Scientist: The target is a bacterial PqqD family protein. Its site combines helices and strands, and the binder is a nanobody, numbered sequentially along its chain.

Target: MAKENIYRKKDEIVARKIADETILVPIRGKLADMQRIFSLNPVADFIWTQLEKETPVEKILSLMIDEFDVEEKKAEEDLLELIDDFLTENLIEKVA

Starting nanobody: EVQLVESGGGLVQAGGSLRLSCVASGLGKIVGLRAWYRQPPGNERDWVATINPLETDYADSVKGRFTVSRDNAKNTLYLQMNSLEPEDTATYYCWDGIKNIWGQGTLVTVSS

Predicted structure:
């Protein structure tokens, strides 16, 4: 696992705010994949937002610690797990 | 490692209500498909309700009596059970579709 890695949102993933939650919907052409709908909790939503700027994982970790006042080791473990979940669900892709 | 912990089970008289909770560990969470299942004593695990971010669905036997909901800020899935019947007696399990994991279950006993 390399903390200098950079990930970006996949183009076919549309994010919408619905009832104060961020909902992710995969789109193919004009068709939404209604069987692959995701929501993000507040921490995941924050991290998702940072991916728009092609921010390295170690910088995202730093921002997460500052925003949520969490212990570094816990934050790192949870961030790497979340990144892996984003990758497994084809929501993000590696850039560098 | 992600874990699911159910709570809220107990003994209740027929006609009563209970609210079950299922808390997921971890700070940042993607929430996709989640479900409640139940296993009556000596029987197979049966589907109860499913929720995704936009929709819910229920087994016919619980429609109108049970409501599934979620609170993403607390990483918690709920099952509100009203008008309980002895046939609702079971161990109730929550399931997370992203990680394909189950909780340990919480026992609900409905007395006549």

Colleague: The nanobody's CDR1 lies against the target's helices and pairs its backbone with target Ser39 and Asn41, while CDR2, CDR3 and framework residues add contacts. The structures are modeled, so every binding effect here is a prediction rather than a measurement.

Scientist: The starting design is our template. Its Gly28, in CDR1, only grazes target Asn41, Val43, Ala44 and Leu82. Would Gly28→Ala hurt binding?

Colleague: No, likely no real effect in the model. The methyl group settles against target Val43, Ala44 and Leu82, so there seems to be room for it. The template stays.

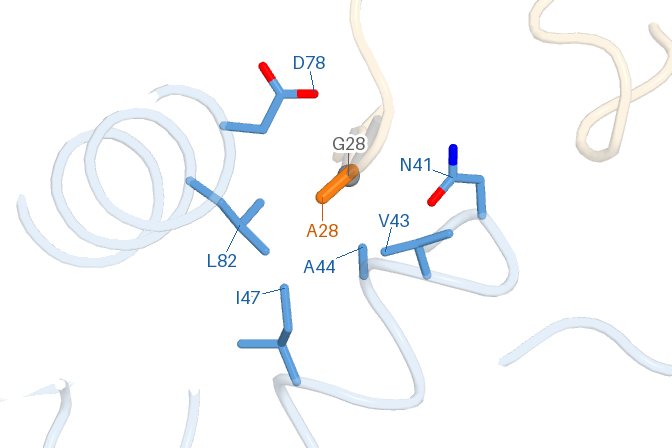
Gly28→Ala near target Val43, Ala44 and Leu82, with the old residue gray, the new one orange and target residues blue. In every panel, a dashed line is a polar contact in that particular model; some don't hold up in repeat predictions, and the text doesn't count them.

Scientist: At that same lightly touching position, is Gly28→Met an upgrade or a downgrade?

Colleague: A predicted downgrade. Methionine reaches target Met64, Asp78 and Leu79, but binder Leu27 loses target Met64 and Val70. The longer side chain probably displaces its neighbor.

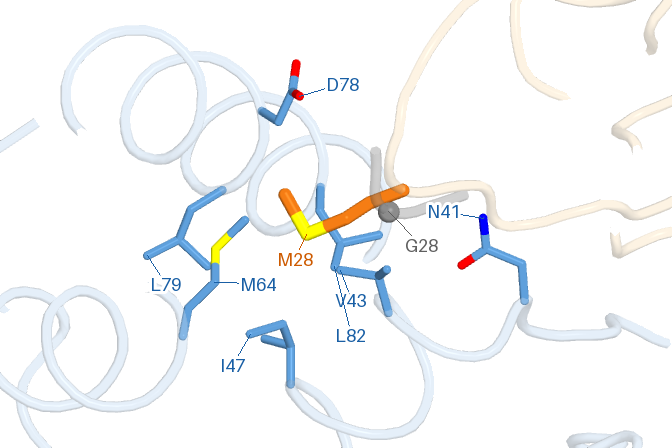
Gly28→Met among target Val43, Met64, Asp78, Leu79 and Leu82.

Scientist: Should I worry about Gly28→Ile?

Colleague: Yes, binding is predicted to worsen. Isoleucine's backbone hydrogen-bonds to target Asn41, while binder Leu27 loses its own bond there and leaves target Met64 and Val70. The loop apparently shifts to accommodate the bulk.

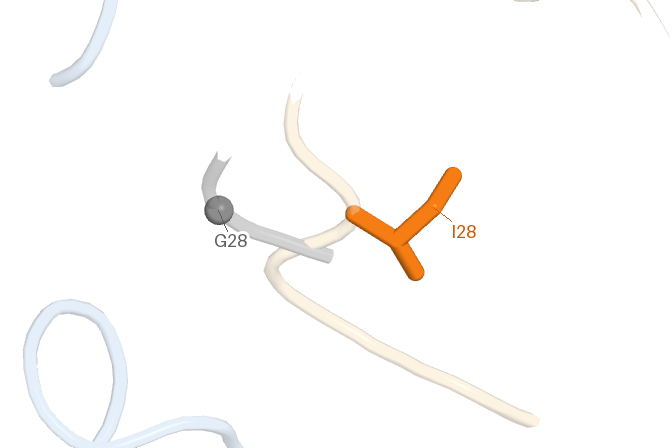
Gly28→Ile, with the old binder overlaid on the new pose.

Scientist: Binder Leu27 rests against target Met64, Val70, Lys74 and Asp78, and its backbone bonds to Asn41 and Asp78. Tag Leu27→Pro: better, worse or tie.

Colleague: Worse, by prediction. Proline makes no lasting contact with the target. It lacks both leucine's reach and a backbone NH, and either could matter.

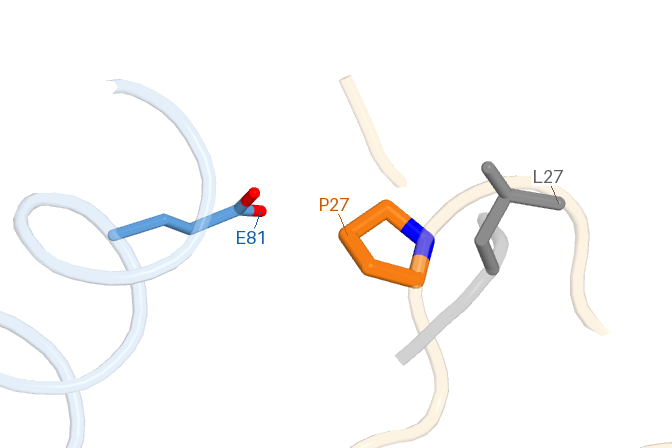
Leu27→Pro near target Glu81, with the old binder overlaid on the new pose.

Scientist: In CDR3, Ile98 touches target Phe38 and Glu89. Would Ile98→Val count as affinity maturation?

Colleague: No, predicted affinity stays flat. Valine keeps those contacts, suggesting that isoleucine's extra carbon adds little. The template is still the starting design.

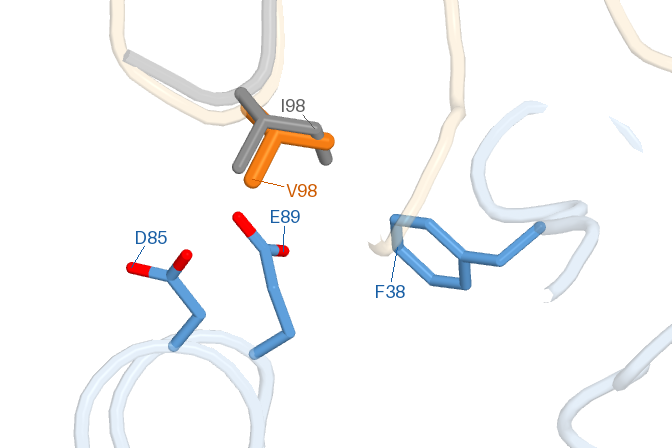
Ile98→Val beside target Phe38, Asp85 and Glu89.

Scientist: In CDR1, Val31 hydrogen-bonds backbone to backbone with target Ser39. Would Val31→Asn hurt how the binder sticks?

Colleague: No, it's actually predicted to help, and this mutant becomes the template. The backbone bond persists, binder Asn72 gains contact with target Glu21, and binder Lys29 stops leaning on target Asn41. Those changes don't clearly explain the gain.

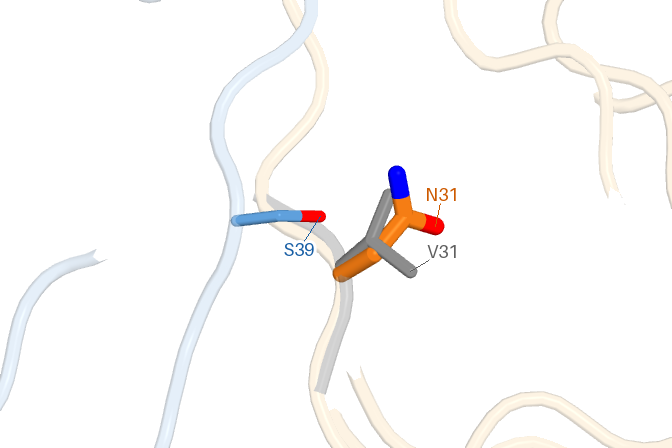
Val31→Asn beside target Ser39.

Scientist: CDR1's Ile30 nestles among target Phe38, Leu40, Leu82, Asp85 and Phe86. Is Ile30→Lys an upgrade or a downgrade?

Colleague: A large predicted downgrade. The mutant cannot be placed reliably on the target, so its contacts are unknown. Burying a charge in that mostly hydrophobic pocket is probably costly.

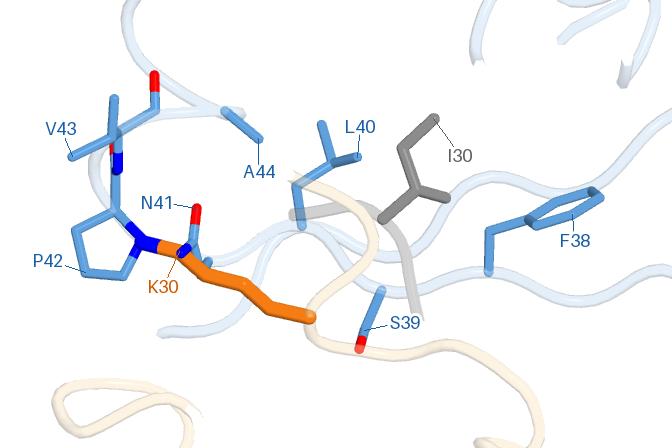
Ile30→Lys overlaid on the earlier pose, near target Phe38, Ser39, Leu40 and Asn41.

Scientist: Binder Ile98 still touches target Phe38 and Glu89. Should I worry about Ile98→Val on the Asn31 template?

Colleague: No, it seems to leave predicted binding alone. Valine keeps those partners and also touches target Asp85, to no evident benefit. Ile98 stays.

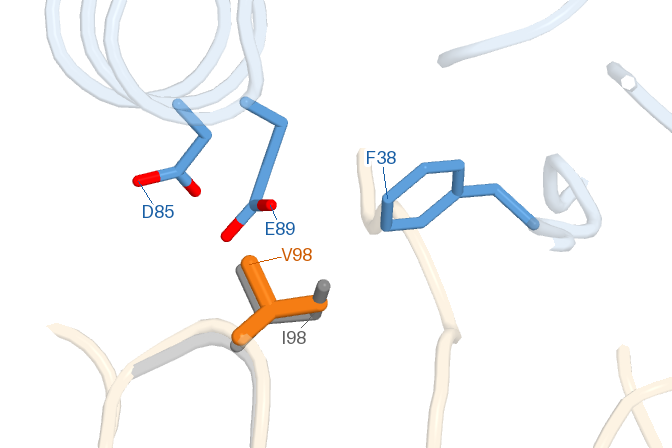
Ile98→Val with target Phe38, Asp85 and Glu89.

Scientist: Binder Asn31 holds the backbone bond to target Ser39. Is Asn31→Phe better, worse or a tie?

Colleague: Worse, in the prediction. The bond survives, and binder Val2 now touches target Glu81, so the contacts leave the decline unexplained.

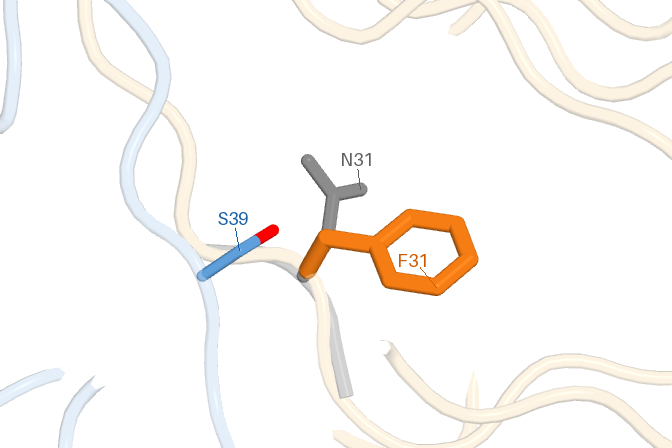
Asn31→Phe beside target Ser39.

Scientist: CDR1's Lys29 hydrogen-bonds to target Asn41 through its backbone. Would Lys29→Tyr mature affinity?

Colleague: No, computed affinity stays about level, and lysine remains. Tyrosine preserves the bonding and also rests on target Asn41. The backbone seems to do the work here.

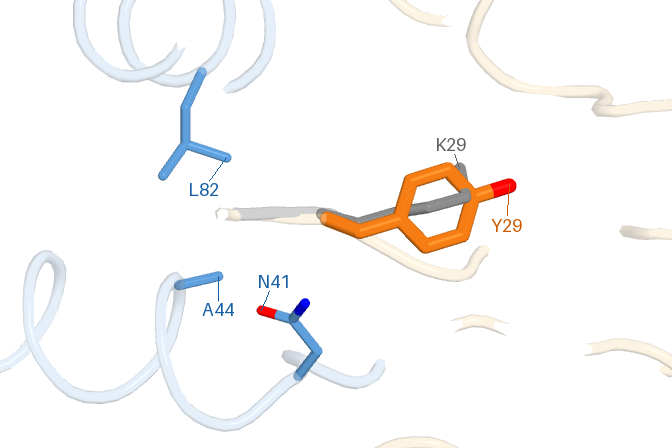
Lys29→Tyr near target Asn41, Ala44 and Leu82.

Scientist: At that same contact with target Asn41, would Lys29→Pro hurt?

Colleague: Yes, it's predicted to hurt badly, and no trustworthy bound arrangement emerges. Proline removes the backbone NH and restricts the loop's shape, which plausibly breaks the pairing.

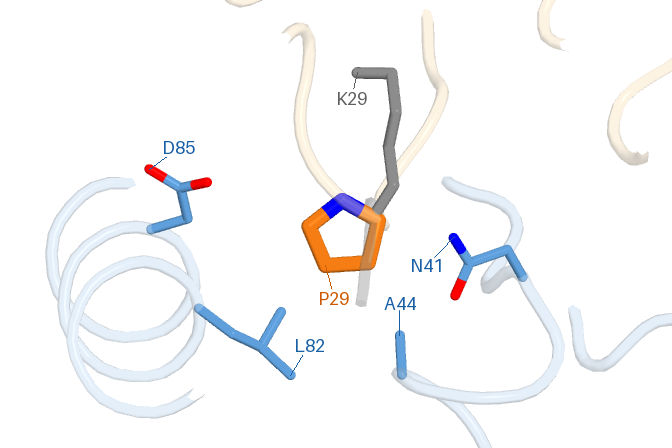
Lys29→Pro near target Asn41, Ala44, Leu82 and Asp85.

Scientist: Back to binder Gly28, which sits lightly by target Val43 and Leu82. Is Gly28→Tyr an upgrade or a downgrade?

Colleague: A steep downgrade, as modeled. Tyrosine's backbone bonds to target Asn41, but binder Leu27 again loses target Asn41, Met64 and Val70. A new salt bridge from binder Lys29 to target Asp78 doesn't compensate. The ring is probably too big for this space.

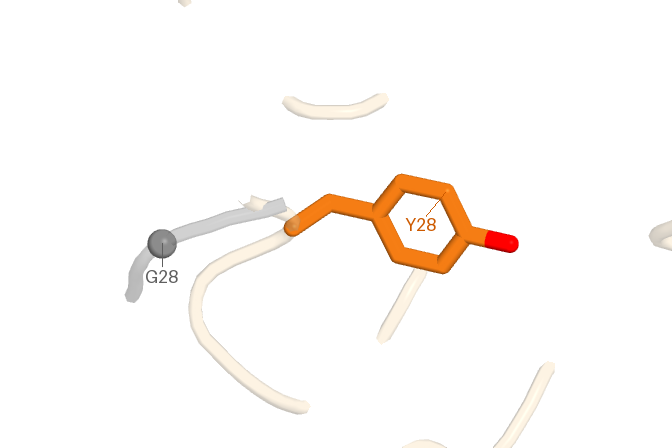
Gly28→Tyr, with the old binder overlaid on the new pose.

Scientist: In this template, Leu27 touches target Val43 as well as Met64, Val70, Lys74 and Asp78. Should Leu27→Asn worry me?

Colleague: Yes, binding is expected to worsen greatly. Asparagine leaves that patch and hydrogen-bonds to target Glu81, while binder Lys29 loses part of its bonding to target Asn41. A polar amide seems a poor substitute for a hydrophobic anchor.

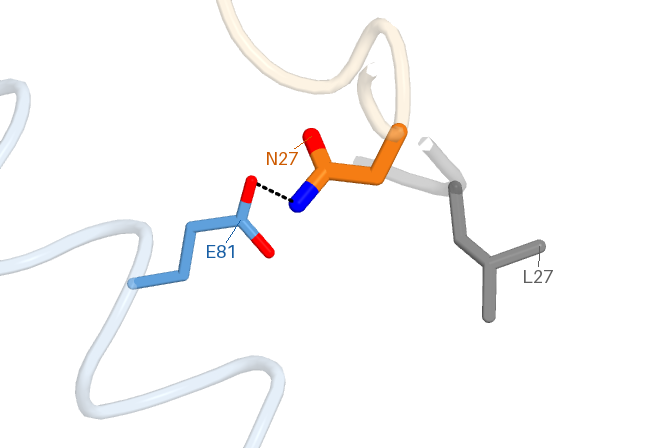
Leu27→Asn near target Glu81, with the old binder overlaid on the new pose.

Scientist: Binder Ile30 occupies the pocket around target Phe38, Leu40, Leu82 and Phe86. Tag Ile30→Phe: better, worse or tie.

Colleague: Far worse, by prediction. The ring keeps isoleucine's partners and adds target Glu89 and Leu91, while binder Leu27 loses target Val43. The contacts alone don't explain so large a drop, though the ring may strain the fit.

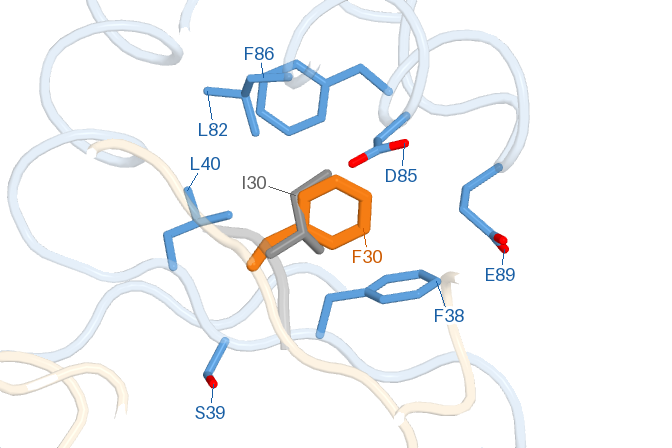
Ile30→Phe among target Phe38, Leu40, Leu82, Asp85, Phe86 and Glu89.

Scientist: Where the binder's backbone pairs with target Ser39, would Asn31→His be affinity-maturing?

Colleague: No, it sharply erodes predicted affinity. The pairing holds, but binder Leu27 loses target Asn41, Val43 and Met64, and binder Lys29 forms a salt bridge with target Asp78. CDR1 appears to shift, though why histidine would cause that is unclear.

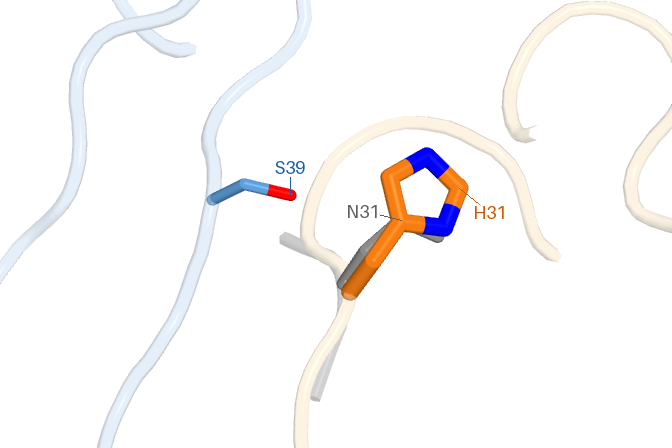
Asn31→His beside target Ser39.

Scientist: Would Ile98→Leu hurt, where CDR3 meets target Phe38 and Glu89?

Colleague: No, the prediction shows no real effect, so isoleucine stays. Leucine touches the same residues, suggesting that this spot accepts various aliphatic shapes.

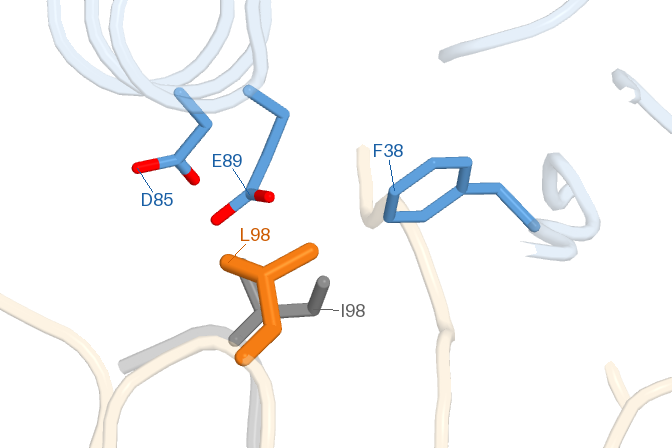
Ile98→Leu beside target Phe38, Asp85 and Glu89.

Scientist: The template still has Asn31, bonded to the backbone of target Ser39. Is Asn31→Tyr an upgrade or a downgrade?

Colleague: A predicted upgrade, and it becomes the template. The backbone bond remains. Binder Lys29 and Ala73 settle against target Asn41 and Pro42, respectively, while binder Leu27 and Asn72 ease off target Val43 and Glu21. Since phenylalanine fares worse, the hydroxyl may matter, but no contact shows how.

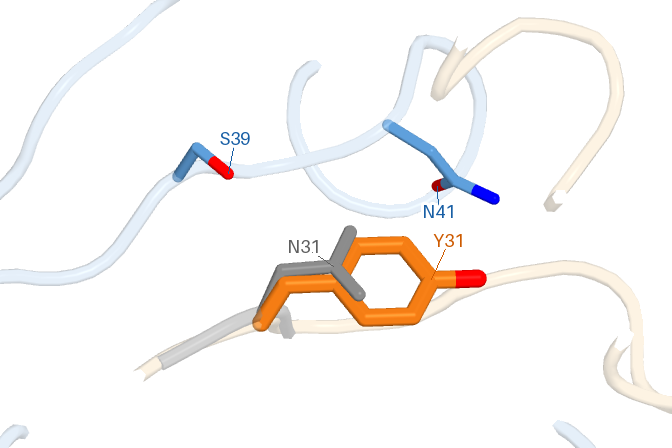
Asn31→Tyr beside target Ser39 and Asn41.

Scientist: Which design comes out best overall?

Colleague: The Tyr31 mutant. It differs from the start only by Val31→Tyr, reached by way of asparagine, and is predicted to bind better.

Final nanobody: EVQLVESGGGLVQAGGSLRLSCVASGLGKIYGLRAWYRQPPGNERDWVATINPLETDYADSVKGRFTVSRDNAKNTLYLQMNSLEPEDTATYYCWDGIKNIWGQGTLVTVSS

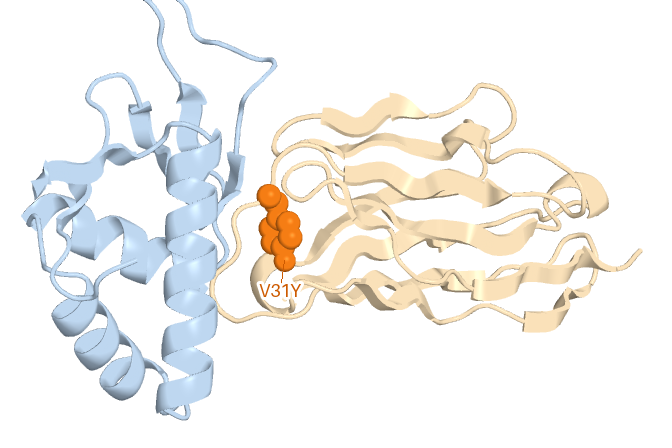
The whole final complex, with the target pale blue, the binder pale orange and the Val31→Tyr side chain as orange spheres.

Scientist: So what does this target want from a binder?

Colleague: The predictions favor a CDR1 with hydrophobic anchors and a backbone free to pair with target Ser39 and Asn41. Binder Leu27 suits the patch at target Met64 and Val70, and binder Ile30 suits the pocket at target Leu40 and Phe86. Between them, position 28 does best small, as glycine or alanine, and 29 accepts lysine or tyrosine. Position 31 favors tyrosine, then asparagine, with no simple rule of size or polarity.

In CDR3, position 98 takes isoleucine, valine or leucine. Binder Pro53 and Leu54 cover target Ile37, and salt bridges join binder Arg70 to target Glu21 and binder Lys99 to target Glu81 and Asp85, though no mutant tests their importance.

The predictions argue against proline at binder 27 or 29, asparagine at 27, bulk at 28, lysine or phenylalanine at 30, and phenylalanine or histidine at 31. They favor keeping Leu27 seated over gaining new contacts at its expense.